User: The target is the bacterial protease synthase and sporulation negative regulatory protein PAI 1.

Target sequence: MIRRATPADAEALSTLSRTCFTQTFGHLYDPADLAAFLDEEYSPGVLRAELEDPHRATWLLIDDASEAAAQPDSSTADHPTAPDPASEAPTSSDSQSFIGYVTACPAHLPHPDAGPGDGEIQRLYILEGHQGGGRGTSLLNTALQWLERDGPRTLWIGVWSENYGAQRFYARHGFEVVGEYSFMVGNHADHELITRRLPRALDA

Starting minibinder: MKEKLRKLLEEASPEAIKAYLEFQGYETDAETDEELIEAIIEYIEENATERSEAVQYLDLKRYIRRYEALQ

Here is the predicted structure of the unmutated complex.
């Protein structure tokens, strides 16, 4: 089930998003740098402010079925990017009812063709072991429909250069690589691809 | 909030500040580093009724970091 997050969800979203980021990237960074980054980007106060922003929207993926213990395996997903559907098994016991999320926002990528009317998928995560079954597509489509609620627009997604599954996933949804930049956590730089989907050409 | 914002802007390149103002379509005569800092503060205050200053700070910070990563 997918529902829109509200400011009342800030604590649960903080727990979920820190878990998602750590499962995906925690092994790449010095623990102190990771902790500082998580506090800066995913603290409850930060997320509450974002949840109160009318130009942003976040949806929670809820596993409310009587799900037996989630299955294991890890997926190396990336910065604000999609999961790779169907490749990994989970570890047990995360935030029980919340297994993923997506955040849509105004574009804030400094690509020369980006403008203030453009939209962005800032983050899309599904916990290890809950990927597949069309869950990533459902989250992404929810955010895309919201971003295009007032008509077609240019949309942007950053994706980690080594997350080949997410790259293929976004390509299937019409996103093409058009640039790159470094993503910093402490002094560690990761290489991120800039992907863009142009508005549907009814008469572009 | 003003102290965090000013510190961020003092550490940012003037080019990144100008790029963000241009990206947002905010017209300004600002030329010096201090004038650019005051221009962004004015922009944020003018838009605070629609979007909180905290969220605008987060968007600005993320834009500047991405801009400077491209250099």
């Amino acid at each position: 089930m997918i529902r829109r997050a509200t400011p009342a969800d800030a604590e649960a979203l903080s727990t979920l998003s820190r878990t998602c980021f750590t499962q995906t990237f925690g092994h790449l960074y010095d623990p102190a740098d990771l902790a500082a980054f998580l506090d800066e980007e995913y603290s409850p106060g930060v997320l509450r402010a974002e949840l109160e922003d009318p130009h942003r929207a976040t949806w929670l993926l809820i596993d409310d079925a009587s799900e037996a213990a989630a299955q294991p395996d890890s997926s190396t997903a990336d910065h604000p990017t999609a999961p790779d559907p169907a490749s990994e098994a989970p570890t047990s016991s995360d935030s029980q009812s919340f297994i993923g999320y997506v955040t849509a926002c105004p574009a804030h990528l400094p690509h020369p063709d980006a403008g203030p009317g453009d939209g962005e998928i800032q983050r899309l995560y599904i916990l290890e072991g809950h990927q597949g079954g069309g869950r990533g597509t459902s989250l992404l489509n929810t955010a895309l429909q919201w971003l295009e609620r007032d008509g077609p627009r240019t949309l942007w997604i950053g994706v980690w250069s080594e997350n080949y599954g997410a790259q293929r996933f976004y390509a299937r949804h019409g996103f093409e690589v058009v640039g790159e930049y470094s993503f910093m956590v402490g002094n560690h730089a990761d290489h991120e691809l800039i992907t863009r989907r142009l508005p549907r050409a009814l008469d572009a | 909030m003003k102290e965090k914002l000013r510190k961020l802007l003092e550490e940012a390149s003037p080019e990144a500040i100008k790029a963000y103002l241009e990206f947002q379509g905010y017209e300004t005569d600002a030329e010096t580093d201090e004038e650019l800092i005051e221009a962004i503060i004015e922009y944020i205050e003018e838009n605070a009724t629609e979007r909180s200053e905290a969220v605008q700070y987060l968007d600005l910070k993320r834009y500047i970091r991405r801009y400077e990563a491209l250099q």

All structures here are models, and every effect on binding is predicted from them rather than measured.

The first round is L70→A in the binder, where the loop leucine rests against target P110 and Y181. What happens?

Reply: It scores below the starting design, which remains the incumbent. The variant cannot be placed reliably on the target, but alanine is probably too short to cover those two rings.

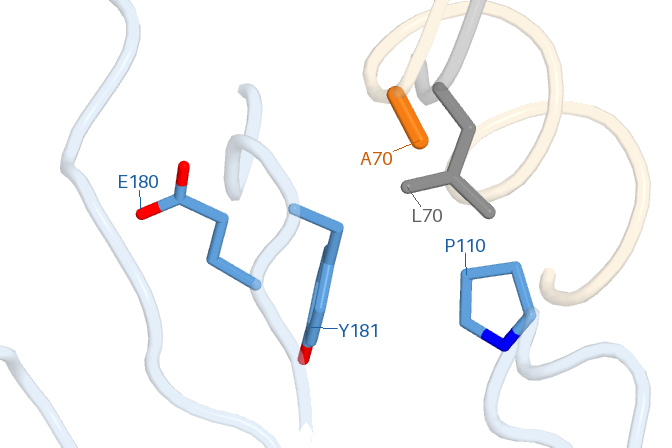
L70→A near target P110, E180 and Y181, with the old side chain gray, the new one orange and target residues blue. These views use one predicted model apiece and draw its polar contacts as dashes; only those that persist from model to model count as bonds in the text.

User: What about L70→V, replacing the same leucine beside target P110 and Y181?

Reply: That is a predicted loss. Valine keeps target P110 but misses Y181, and binder L58 loses touch with target E50. Spanning both rings seems to take leucine's reach.

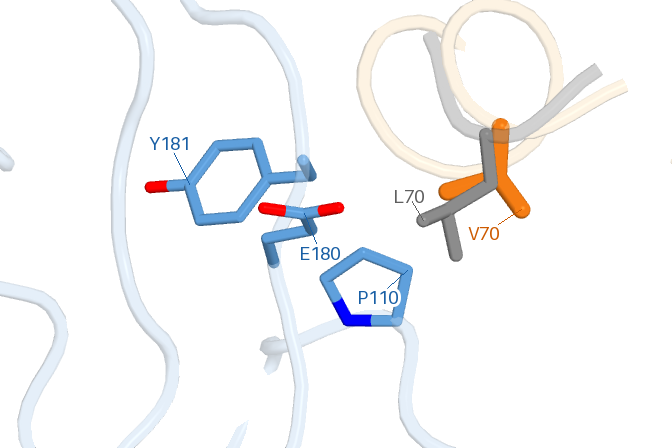
L70→V beside target P110, E180 and Y181.

User: Binder V55, in helix 4, lies against target A49 and D53. How does V55→D fare?

Reply: It scores far below the incumbent, with no dependable bound arrangement. A likely cause is that a negative charge replaces a nonpolar contact right beside the target's acidic D53.

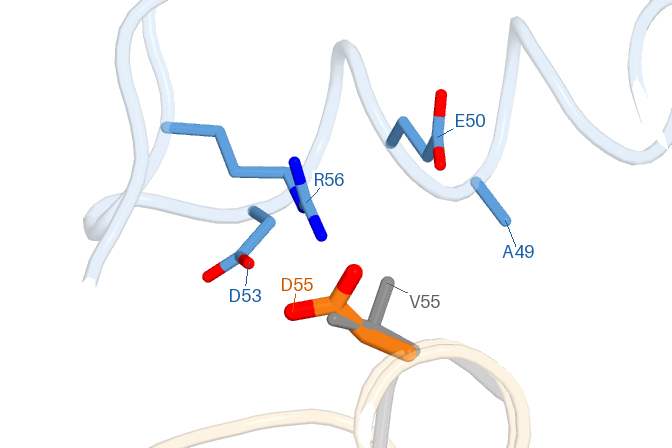
V55→D laid onto the earlier design's pose, near target A49, E50, D53 and R56.

User: Binder R66, in helix 4, touches target L109, P110 and Y181, hydrogen-bonds to Y181 and forms a salt bridge with E120. What does R66→L do?

Reply: The replacement brings a predicted loss. Leucine still meets target L109, P110 and Y181, but the salt bridge and hydrogen bond disappear. This suggests that arginine's charged tip contributes alongside its hydrocarbon stem.

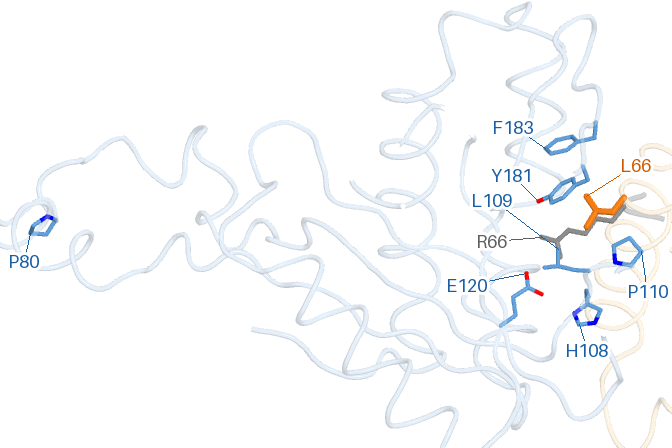
R66→L among target L109, P110, E120 and Y181.

User: And Y67→I, where the helix 4 tyrosine leans on target P110?

Reply: It scores below the incumbent. Isoleucine still reaches the proline, but binder Y63 loses its contacts with target L109 and P110. The aromatic ring may help seat that neighbor.

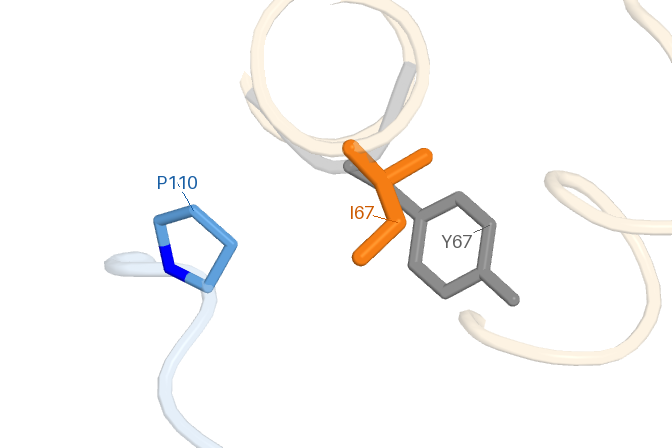
Y67→I next to target P110.

User: Binder A69, at the end of helix 4, touches target S182. What comes of A69→L?

Reply: A predicted loss. Leucine finds no partner beyond target S182, while binder L58 parts from target E50. The added bulk apparently offers nothing useful here.

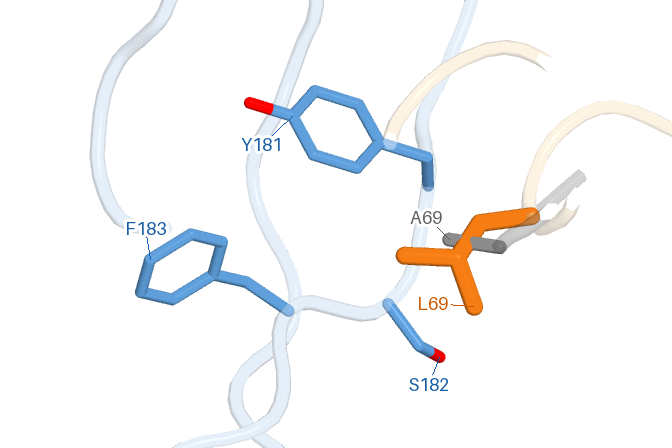
A69→L alongside target Y181, S182 and F183.

User: How does V55→I compare, given valine's contacts with target A49 and D53?

Reply: This variant scores below the incumbent, still the starting design. Isoleucine keeps both contacts and adds target E50, which binder L58 loses. Crowding is possible, although that same contact also disappears with distant replacements, so the explanation is uncertain.

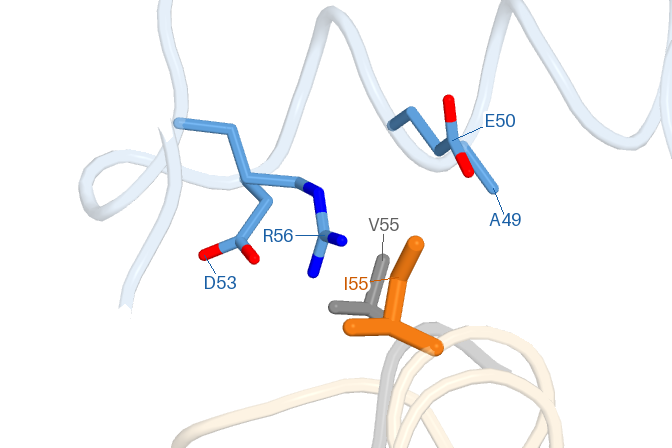
V55→I near target A49, E50, D53 and R56.

User: The next round is A69→G, removing the methyl group beside target S182. What is the result?

Reply: It is a predicted gain and becomes the incumbent. Glycine makes a backbone-to-backbone hydrogen bond with target S182, and binder K61 and R65 settle against target E40 and F37, respectively. Glycine's small size and flexibility may let the main chains meet more comfortably.

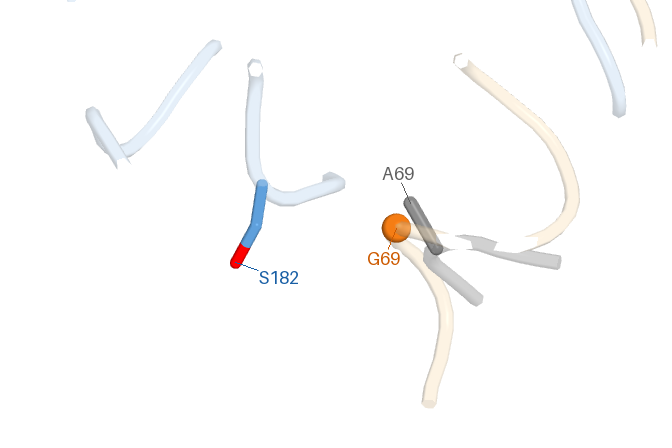
A69→G beside target S182.

User: Binder R62, in helix 4, forms salt bridges with target E41 and E50, close to the positive R56 and R123. Binder G69 has its backbone bond to target S182. What about R62→W + G69→N?

Reply: Together they score below the incumbent. Tryptophan lies against target H108 and F183, while asparagine touches S182 and preserves the backbone bond. Giving up the salt bridges is a plausible cost, but the two replacements cannot be judged separately.

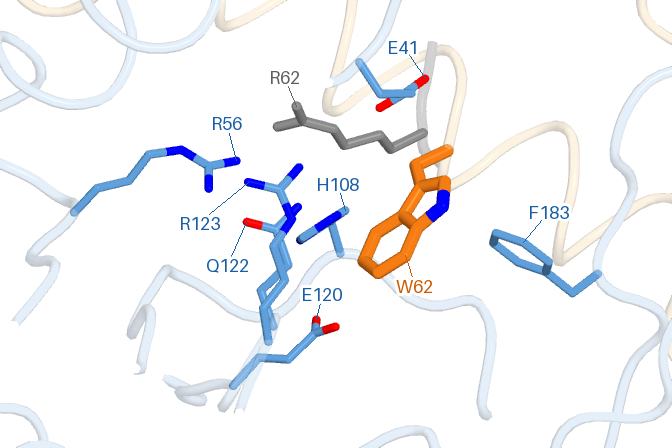
R62→W among target E41, R56, H108, R123 and F183.

User: In helix 4, binder D59 pairs with target R56 and hydrogen-bonds to H108, while binder Y63 touches target H108 and P110. How does D59→Q + Y63→V do?

Reply: The predicted loss is large, and the model gives no trustworthy placement. Removing both a charge and a broad aromatic surface may undermine the patch around target H108, though either replacement could dominate.

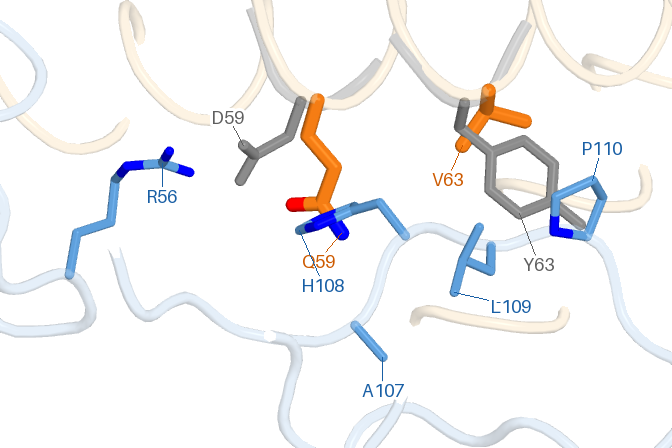
D59→Q + Y63→V laid onto the earlier design's pose, near target R56, H108, L109 and P110.

User: Consider L58→Q + D59→E. The helix 4 leucine touches target V46 and E50, and the aspartate engages target R56 and H108.

Reply: The pair scores above the incumbent and is carried forward with G69. Glutamine stays against target V46 and adds a hydrogen bond to the backbone of E40. Glutamate retains the links to target R56 and H108, despite lying near the acidic D53. A polar amide may suit this acidic surface, and the longer acid may fit better, but neither earns the credit alone.

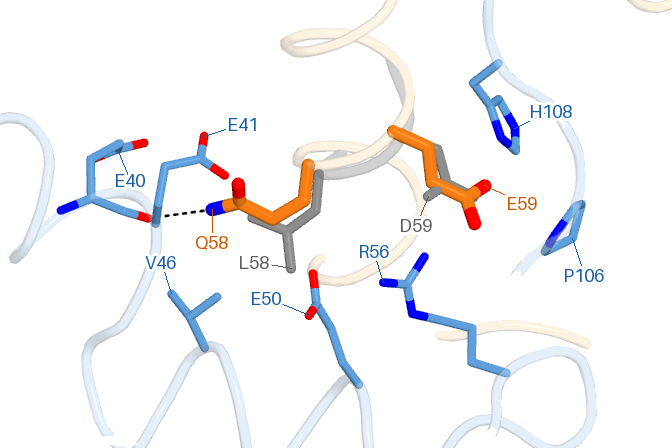
L58→Q + D59→E with target E40, V46, E50, R56 and H108.

User: Binder Q58 now bonds to the backbone of target E40 and touches V46. What follows from Q58→V?

Reply: A predicted loss follows. Valine only grazes target V46 and E50, and its side chain cannot hydrogen-bond. It is probably too short for this position, and it also favors helices less.

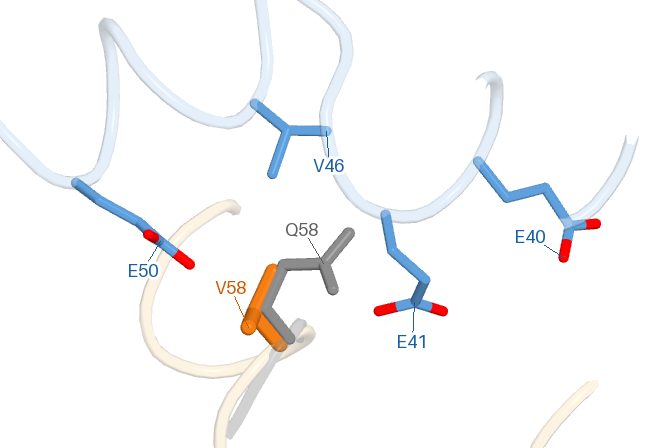
Q58→V near target E40, E41, V46 and E50.

User: Over in helix 2, binder F23 covers the target loop residues A107, H108, A114, G115 and P116. What does F23→H change?

Reply: It scores about level with the incumbent, so phenylalanine stays. Histidine touches target A107, A114 and G115 and hydrogen-bonds to the backbones of A107 and A114. Those bonds may offset the reduced nonpolar contact.

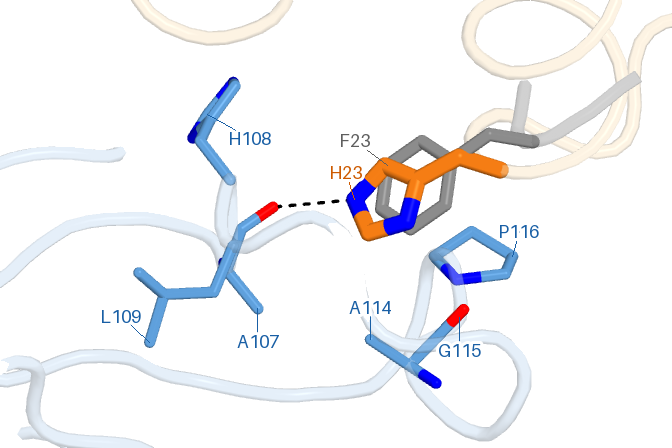
F23→H against target A107, H108, A114, G115 and P116.

User: And F23→M, replacing the ring on that same target loop?

Reply: This gives a predicted gain, and M23 joins the incumbent. Methionine contacts target A107, H108 and A114, while binder R62 now nestles against target E41 and H108. Some links vanish, including binder E59's hydrogen bond to target H108 and binder K61's salt bridge to target E41. A flexible nonpolar chain may let the surrounding interface settle better, even while covering less of the loop.

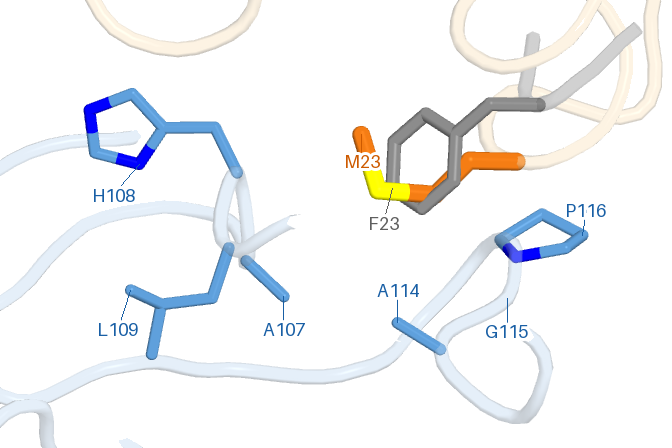
F23→M against target A107, H108, A114, G115 and P116.

User: Binder R51, in a loop, forms a salt bridge with target D53, touches H55 and sits near R56. How does R51→W turn out?

Reply: It scores far below the incumbent. Tryptophan hydrogen-bonds to target H55 and contacts both H55 and P106, but the salt bridge is gone, and binder R62 slips off target H108. The charge pairing appears to be worth more than the added surface.

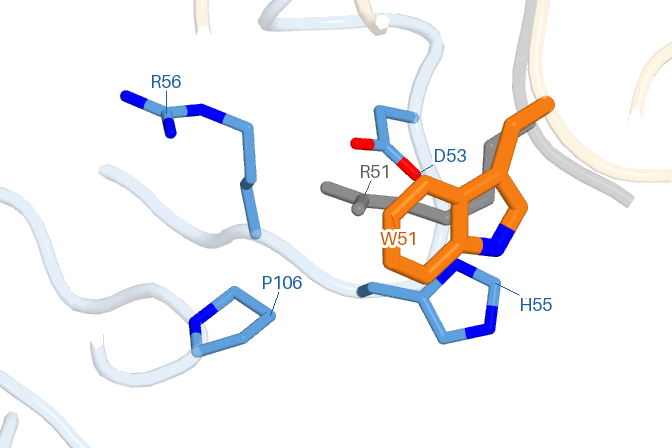
R51→W near target D53, H55, R56 and P106.

User: The binder's own E50, in helix 3, just brushes target P54 and H55. Binder E59 pairs with target R56 and touches H108, near D53. What about E50→Y + E59→W?

Reply: That round brings a large predicted loss. Tyrosine remains at the fringe, while tryptophan lies against target R56, C105, P106 and H108 without a salt bridge. Binder V55, Q58 and R62 each lose a contact, although new hydrogen bonds form elsewhere. Lost charge and added bulk at position 59 are plausible causes, but neither replacement is tested alone.

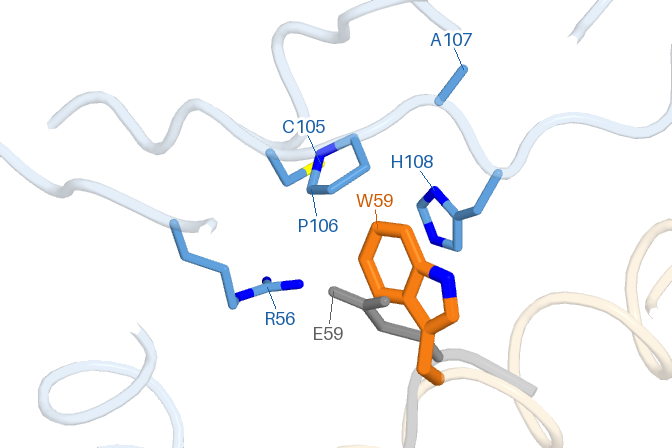
E59→W among target R56, C105, P106 and H108.

User: Binder E34, in helix 3, has no lasting contact with the target. What does E34→D do?

Reply: The prediction is essentially unchanged, and the incumbent keeps E34. Aspartate finds no consistent partner either, so shortening this acid probably matters little to the interface.

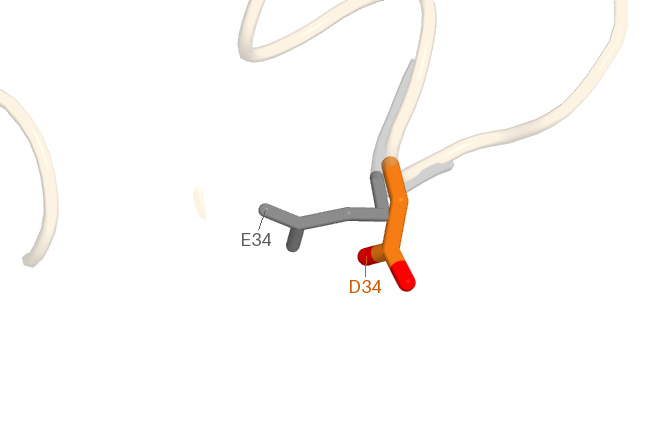
E34→D, with no target residue close enough to be drawn.

User: Binder Q58 engages target V46 and the E40 backbone, while binder R65, in helix 4, pairs with target E40 and touches F183. How does Q58→M + R65→K compare?

Reply: It roughly ties with the incumbent and is not adopted. Methionine rests against target E40 and E41, lysine keeps the E40 salt bridge, and binder M23 picks up target G115. Long side chains and a conserved charge may be enough here, so glutamine's hydrogen bond looks dispensable in this combination.

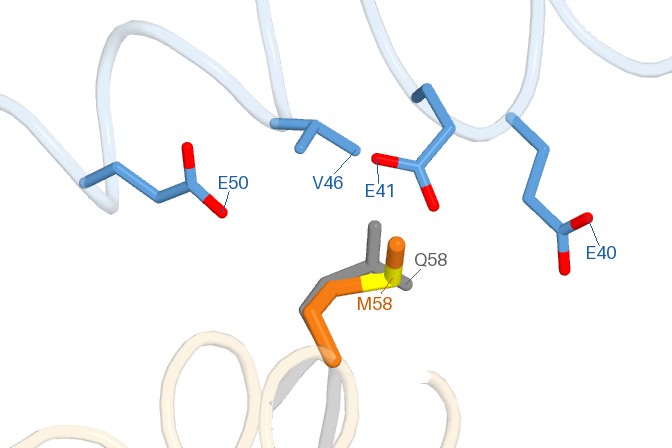
Q58→M near target E40, E41, V46 and E50.

User: Which design is best overall?

Reply: The one carrying F23→M + L58→Q + D59→E + A69→G. It scores far above the start, and its interface is predicted with confidence.

Final sequence: MKEKLRKLLEEASPEAIKAYLEMQGYETDAETDEELIEAIIEYIEENATERSEAVQYQELKRYIRRYEGLQ

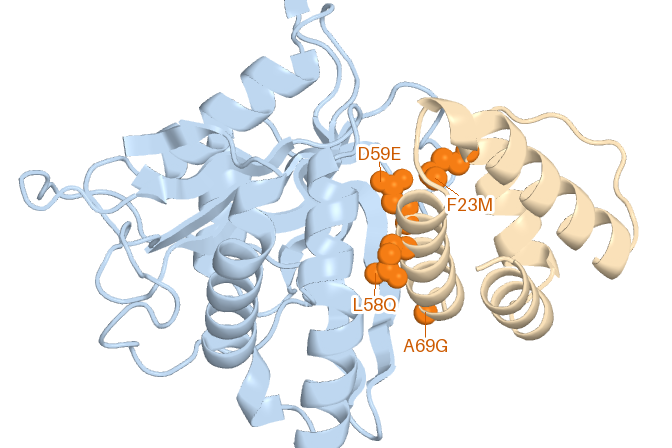
The whole final complex, with the target pale blue, the binder pale orange and the side chains that differ from the start as orange spheres.

User: What does this target want from a binder?

Reply: The predictions favor an interface carried by helix 4, with charges matched to the target. Binder R51, just before that helix, pairs with target D53, and binder R66 with target E120. Binder E59 pairs with target R56, and binder R62 with target E41 and E50, though the evidence for those two comes from combined replacements. Positive side chains at binder positions 61 and 65 meet target E40.

Around target H108, P110 and Y181, the predictions favor keeping binder Y63, Y67 and L70. Elsewhere on the binder, they prefer valine at 55, a long side chain such as glutamine at 58, flexible methionine at 23, and glycine at 69, where the backbone meets target S182.

They disfavor shortening binder L70, putting aspartate or isoleucine at 55, valine at 58 or leucine at 69, and trading salt bridges for hydrophobic bulk, even when the larger residue touches more of the target.